# Designing a minibinder for a 2Fe-2S protein

The binder covers a mixed surface of strands, loops and helix segments, where hydrophobic side chains lie among polar and charged ones. That surface belongs to a 2Fe-2S iron-sulfur cluster-binding protein from Burkholderiaceae.

Target sequence: GRFSNFAFDTLQPGHTIDVMTPDGRFFTHLNAEQGQQYLAFSGGSGITPVLAIIKTTLEVEPRSTFTLVYGNRSVDQIMFAEELEDLKNRFMNRFVLYHVLSDDLQDVELFNGVLDQQKCAAFLEQLLPADAIDEAFICGPAPMMDAAEAALKAAGVPPAKVHVERFGTPLPQAGVPPVEITADTPAADLEIVLDGKRRRLRLPYQGVSVLDVGLRAGLALPYACKGGVCCTCRAKVLEGEVKMEKNYTLEEHEVRDGFVLTCQCHPVSEKVVVSYDER

Starting 92-residue binder: MRFYYEKVDEKNPLIRASMYDDDGRFILDLHIMVGGKIFDVQILSKSNDKEHIRRRLELYKELLEFVKKYIGDEELIKLIEEIIEKLEKKLQ

Predicted structure:
């Protein structure tokens, strides 16, 4: 499948290129003449921005290595498994790939479980000493990201070398109250179709997504990342128009067919109908 | 079965070995730090099916022969031998 929206330019010797994921949180300086050791901890759909960094880094820096520790529940849930194998075949010993699985019992105990702090620390202790890590990247479920970040800090990796991309419900900022929906708040009429049932809600034009207002109203809507990097919150717009903040995973033809990531959607029309029952 | 290995870090010698099948497809990595610390051997286990266990067992036995001949790390040899013993019991 298609998994990357990043552009890549050919480098000249001695030049540095800045690489950033589409949401702007992963950032590193690449230089074709340097030999660095990179590490990523990733989980589930968090692999998407991490995979882009791995590809670009290994293509740009022929003397560098990249280790990925990738957590999933089972082998069947490994996203981009074919692409990861292709990268391994292309880069061989410069791309080091480990899968940690919670539901498929592996023959070596290190590979069993979840990427909690103890597991991440075990990889740092056994595989790559903290002082050898030049840059580290973390993207996945929030508990895994917190655990990986804590393990890298405890191992002595400077915070400036640790890059975290977080996806999830926006937290209230200091001095910015949560969005409240009152009778006076300008809002679109939203209708959500789920399992053949229709629910009508008011959806402010900004400050809260389609997914969040539905969850706030008690609907059992599907979601995982809330960051635009997975397709779990995918739904089809049947009426009206929305805008998406971020879309790292829907392909152009899906968007053309009316599919959107509801965690990223805000209304632009006065009425919006979305259906989670469309494929 | 092909094995490829080299030193990765000239300052802190880390020896990596990778195992590939005859079609050039990746099977596993080994990492051996100077000083003999045991590194991870991963052949993905998807099934308790005996045929899948037999295939993994074959790969571990080839890996063991490579490690004995070219690497010699006693802790890694013991790890691989323990895996082989465990898998053989599952086939009985």
């Amino acid at each position: 499948g298609r998994f990357s929206n990043f552009a890549f330019d050919t480098l000249q010797p001695g030049h540095t290129i800045d690489v950033m994921t589409p949401d702007g949180r992963f950032f590193t300086h690449l230089n074709a003449e340097q030999g660095q050791q990179y590490l990523a901890f990733s989980g589930g759909s968090g692999i998407t921005p991490v995979l882009a960094i791995i590809k670009t880094t290994l293509e740009v820096e022929p003397r560098s290595t990249f280790t990925l520790v990738y957590g999933n529940r089972s082998v069947d849930q490994i996203m981009f498994a074919e692409e990861l194998e292709d990268l391994k075949n292309r880069f061989m010993n410069r791309f080091v790939l480990y899968h940690v699985l919670s539901d498929d019992l592996q023959d070596v105990e290190l590979f069993n479980g979840v990427l909690d702090q103890q597991k991440c620390a075990a990889f740092l202790e056994q595989l790559l000493p903290a002082d050898a890590i030049d840059e580290a990247f973390i993207c996945g479920p929030a508990p895994m990201m917190d655990a990986a970040e804590a393990a890298l800090k405890a191992a002595g990796v400077p915070p400036a070398k640790v890059h975290v991309e977080r996806f999830g419900t926006p937290l209230p900022q200091a001095g910015v109250p949560p969005v409240e929906i009152t009778a006076d708040t300008p809002a679109a009429d939203l209708e959500i179709v789920l399992d053949g049932k229709r629910r009508r809600l008011r959806l402010p034009y900004q400050g809260v997504s389609v997914l969040d207002v539905g969850l706030r109203a008690g609907l059992a809507l599907p979601y995982a990342c809330k960051g635009g990097v997975c397709c779990t919150c995918r739904a089809k717009v049947l009426e009206g128009e929305v805008k998406m903040e971020k879309n790292y995973t829907l392909e152009e033809h899906e968007v053309r067919d009316g599919f959107v990531l509801t965690c990223q959607c805000h209304p632009v029309s006065e009425k919006v109908v979305v259906s989670y029952d469309e494929r | 079965m092909r094995f490829y290995y080299e030193k990765v870090d000239e300052k802190n010698p880390l020896i990596r070995a990778s195992m590939y099948d005859d079609d050039g497809r990746f099977i596993l990595d080994l990492h051996i730090m100077v000083g003999g610390k045991i590194f991870d051997v991963q052949i993905l286990s998807k099934s308790n099916d005996k045929e899948h266990i037999r295939r993994r067992l074959e790969l571990y036995k080839e890996l063991l022969e490579f490690v004995k001949k070219y690497i010699g790390d006693e802790e890694l040899i013991k790890l691989i031998e323990e895996i082989i013993e465990k898998l053989e019991k599952k086939l009985q």

Nothing here is measured: structures are modelled, and each mutation's effect is judged from the predicted interface. Each round alters the parent sequence, the best design so far.

## G36K/S45V

What do the loop mutations G36K/S45V do? They make a better predicted binder, which becomes the parent sequence. The binder's Lys36 grazes target Glu125 and Pro129, where glycine had no steady contact. Val45 loses serine's hydrogen bond to the target's Leu105 backbone but keeps the backbone bond and packing with target Gln106. Either mutation could explain the gain.

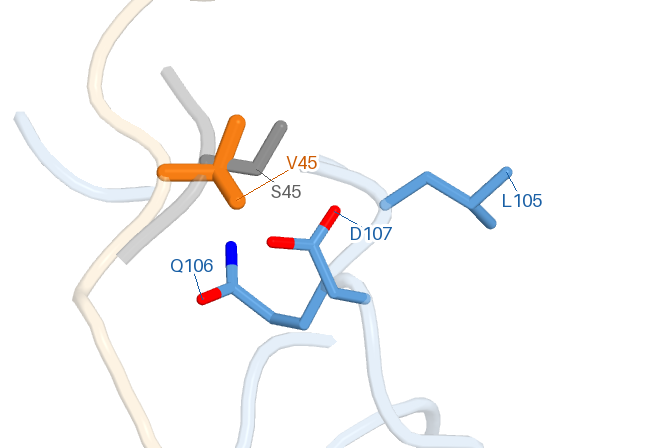
S45V beside target Leu105, Gln106 and Asp107, with the old side chain gray, the new one orange and target residues blue. Each close-up shows one of several predicted models, with close polar atoms joined by dashes; only those that persist from model to model count as bonds in the text.

## R16I/I83K

How does R16I/I83K compare? It is a far poorer predicted binder, with no reliable pose. In the parent, strand residue Arg16 hydrogen-bonds to the target's Asn93 backbone, which isoleucine's side chain cannot do. Helical Ile83 packs against target Asp107. Losing either contact might matter.

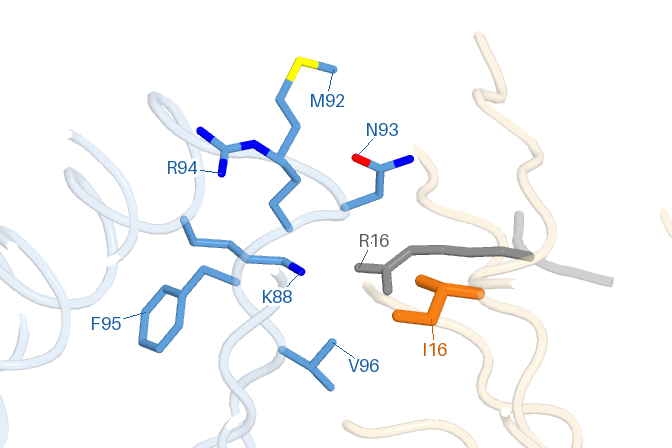
R16I overlaid on the parent's pose, near target Met92, Asn93 and Arg94.

## K36F/I43Y

What happens with the aromatic loop mutations K36F/I43Y? The result is a poorer predicted binder. Binder Phe36 packs against target Gln126, Leu127 and Pro129, more than lysine managed. Tyr43 only brushes target Gln106, while isoleucine also reached Asp107. The pose shifts, suggesting that the larger rings do not fit the original arrangement.

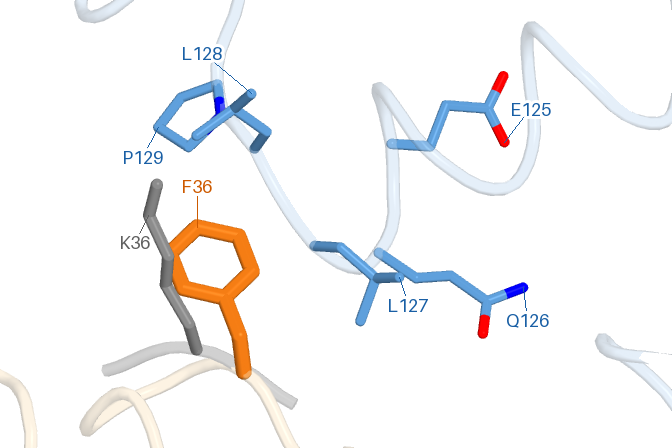
K36F near target Gln126, Leu127 and Pro129, with the old binder overlaid on the new pose.

## F26D/R56Y

And F26D/R56Y? This pair gives a much poorer predicted binder that cannot be placed confidently. The parent's loop residue Phe26 rests on target Lys88 and bonds through its backbone to target Asn89, while helical Arg56 forms a salt bridge with target Asp107. Removing both the ring and the positive charge plausibly weakens two separate anchors.

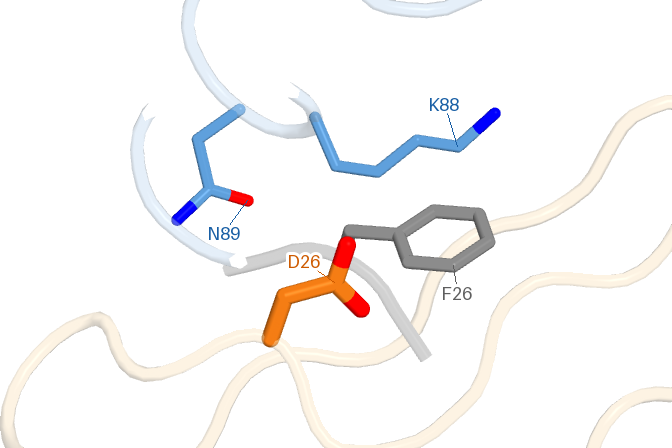
F26D overlaid on the parent's pose, beside target Lys88 and Asn89.

## R16Q/H31L

Where do the strand mutations R16Q/H31L lead? To a poorer predicted binder. The binder's Gln16 preserves arginine's hydrogen bond and packing with target Asn93. His31 had packed on target Val96, whereas Leu31 merely skims target Tyr98. That lost packing may be responsible, although arginine's charge is gone too.

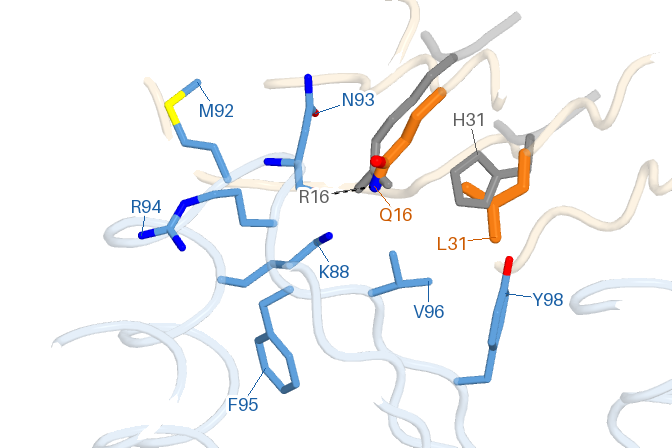
R16Q/H31L near target Asn93, Val96 and Tyr98.

## D29E/L79Y

What comes of D29E/L79Y? A better predicted binder emerges and becomes the parent sequence. On a binder strand, the longer Glu29 retains aspartate's salt bridge to target Lys88. Helical Tyr79 lightly touches target Val108, where leucine had no steady contact. Binder His31 moves from target Val96 to Leu127, and binder Ile83 leaves target Asp107. No single change clearly explains the gain.

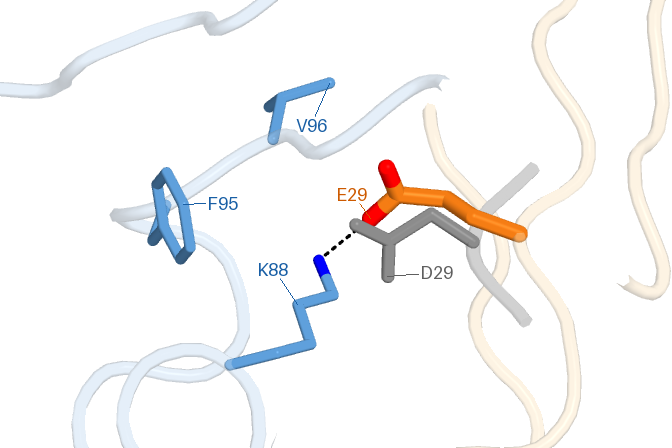
D29E with target Lys88, Phe95 and Val96.

## R25K/V34K

How do two loop lysines, R25K/V34K, fare? This variant is a better predicted binder and takes over as parent. Binder Lys25 grazes target Asn89 as arginine did, and position 34 still makes no steady contact. The benefit may be indirect: binder Asp40 now packs against and hydrogen-bonds to target Tyr98, and binder His31 returns to target Val96.

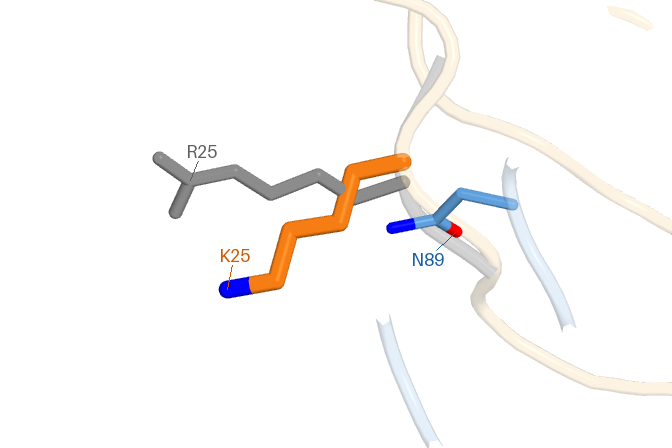
R25K beside target Asn89.

## I27L/F39P

What about I27L/F39P, in two binder strands? It is a far poorer predicted binder. Neither position steadily touches the target, before or after, yet hydrogen bonds vanish from binder Glu6, Asp40 and Gln42 to target Asn93, Tyr98 and Gln106, respectively. Proline lacks a backbone NH and may distort the strand carrying Asp40.

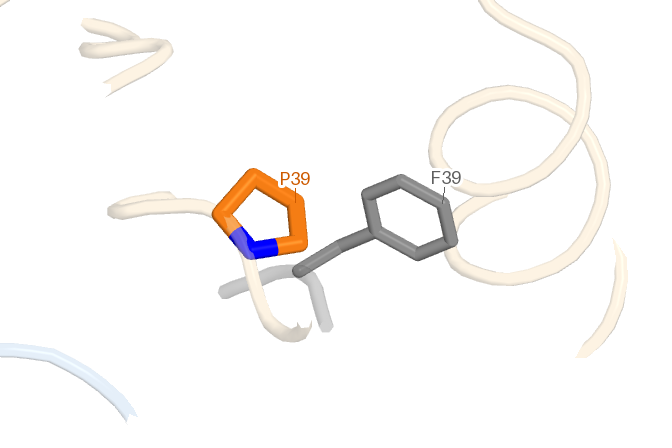
F39P, with no target residue close enough to draw.

## F39P/G72K

Does another partner matter, as in F39P/G72K? This too is a poorer predicted binder, though less severely. Neither position, in strand or loop, has steady target contacts. The binder's Asp40 and Gln42 lose the same bonds again, and its Lys46 loses a salt bridge to target Glu85. The repetition casts suspicion on proline.

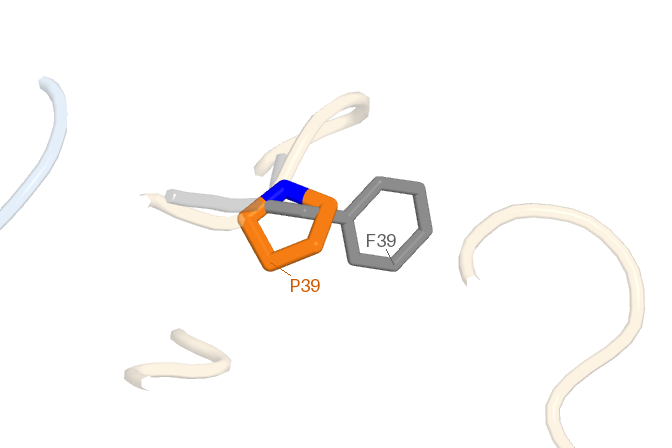
F39P, with no target residue near enough to show.

## I15V/I27L

What is the effect of I15V/I27L? It makes a comparable predicted binder, so the parent stays. Both binder strand positions remain hydrophobic and without steady target contact. Leu27 appears tolerated, further implicating proline in the earlier setback.

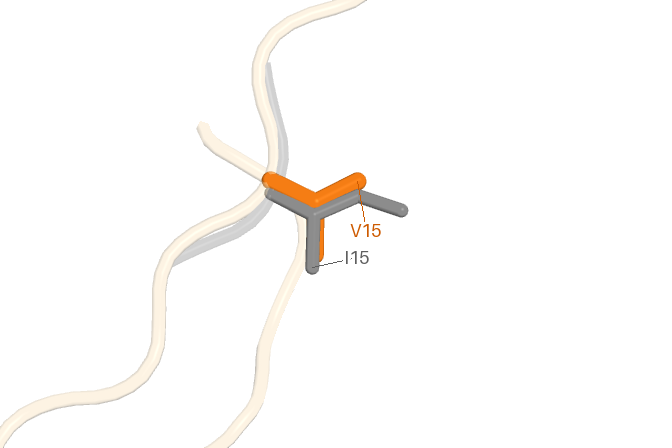
I15V, with no target residue within drawing range.

## L30P/L44M

How does L30P/L44M turn out? The variant is a much poorer predicted binder. In a binder loop, Met44 keeps leucine's packing on target His99 and adds Val75. Position 30 has no steady contact either way, but proline may disturb its strand. The binder's Gln42 and Lys46 lose their bonds to target Gln106 and Glu85.

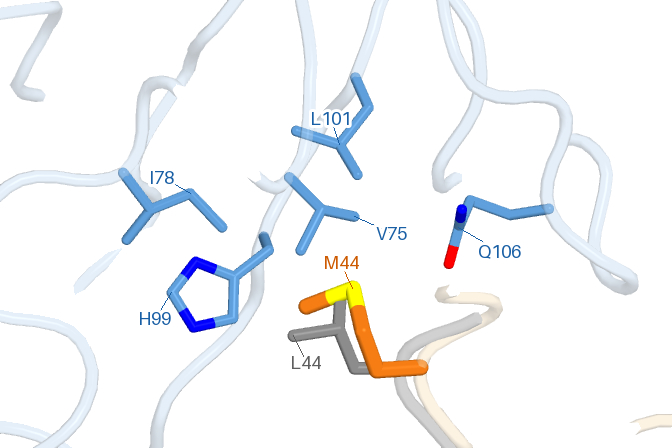
L44M near target Val75 and His99.

## M33W/V41L

What does added bulk, M33W/V41L, bring? A far poorer predicted binder. Binder Met33, on a strand, packed against target Gln126 and Leu127. Trp33 packs on target Leu127, Leu128 and Pro129 and hydrogen-bonds to the Leu127 backbone. Loop residue Leu41, like valine, grazes target Val108 and Phe111. These contacts do not explain the drop.

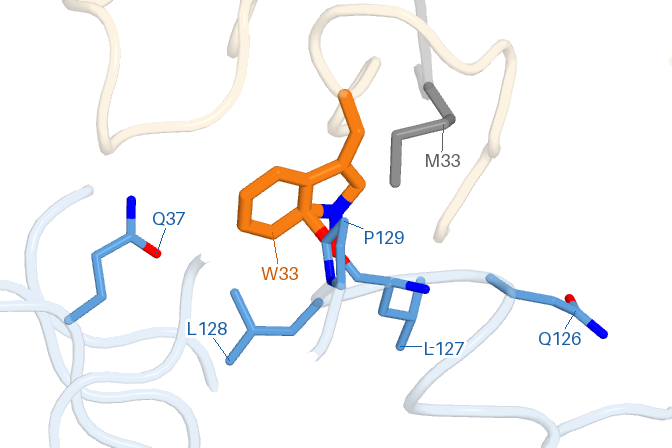
M33W beside target Gln126, Leu127, Leu128 and Pro129.

## V41G/Q42H

What follows from the loop mutations V41G/Q42H? The design becomes a much poorer predicted binder. Binder Gln42 hydrogen-bonded to the target's His99 backbone and Gln106, and packed on His99 and Phe111; His42 keeps only the Phe111 packing. Binder Asp40 also loses its bond to target Tyr98. Gly41 keeps valine's faint contacts but may loosen the loop, and histidine probably cannot match glutamine's bonding geometry.

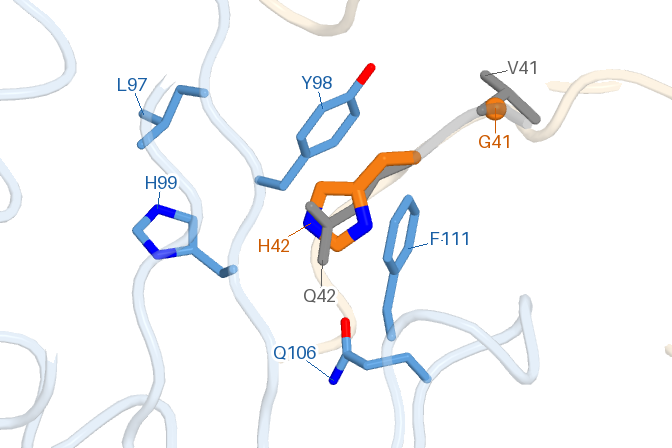
V41G/Q42H near target Tyr98, His99, Gln106 and Phe111.

## V45W/Y60F

How does V45W/Y60F perform? It is a far poorer predicted binder. The binder's Trp45 keeps valine's contacts with target Gln106, adding packing on Asp107 and a bond to the Leu105 backbone. Helical Phe60, lacking tyrosine's hydroxyl, loses the hydrogen bond and most packing with target Asp107. That loss, or loop rearrangement around tryptophan, may outweigh the additions.

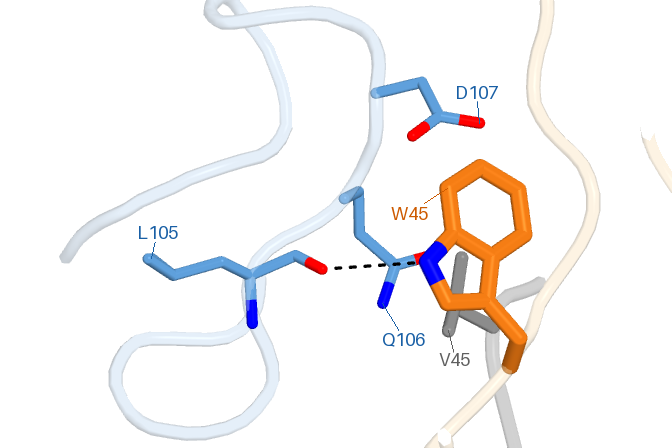
V45W beside target Leu105, Gln106 and Asp107.

## What this target wants

The best design carries G36K/S45V, D29E/L79Y and R25K/V34K. It is a far better predicted binder than the start, with a confidently modelled interface.

Final sequence: MRFYYEKVDEKNPLIRASMYDDDGKFILELHIMKGKKIFDVQILVKSNDKEHIRRRLELYKELLEFVKKYIGDEELIKYIEEIIEKLEKKLQ

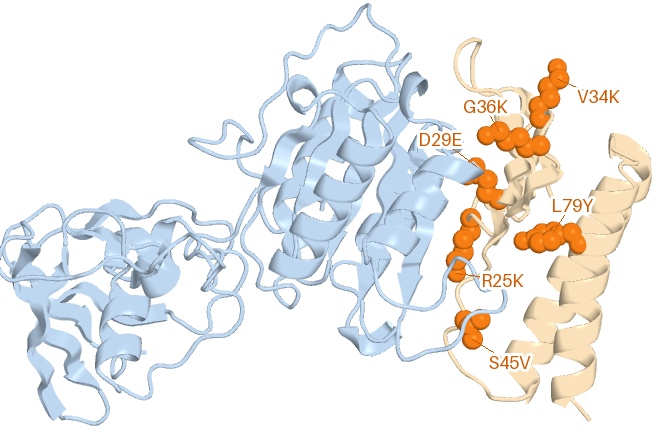
The final complex, with the target pale blue, the binder pale orange and mutated side chains as orange spheres.

Because mutations came in pairs, individual preferences remain inferences. Around target Lys88, the predictions favor an acid at binder position 29 and an aromatic ring at 26. Target Asp107 is met by the binder's positive Arg56 and the hydroxyl of its Tyr60. Along the target's Val96–His99 strand, the favored partners are polar: binder His31, Asp40 and Gln42. Binder Arg16 and Glu6 hydrogen-bond to target Asn93, while binder Tyr4 and Tyr20 cover target Met92.

The predictions also favor moderate side chains at binder positions 33 and 45, and disfavor proline in the binder's strands. Variants with large aromatics at binder positions 33, 36 or 45 gain contacts yet fare worse, so preserving the polar network looks more useful than adding bulk.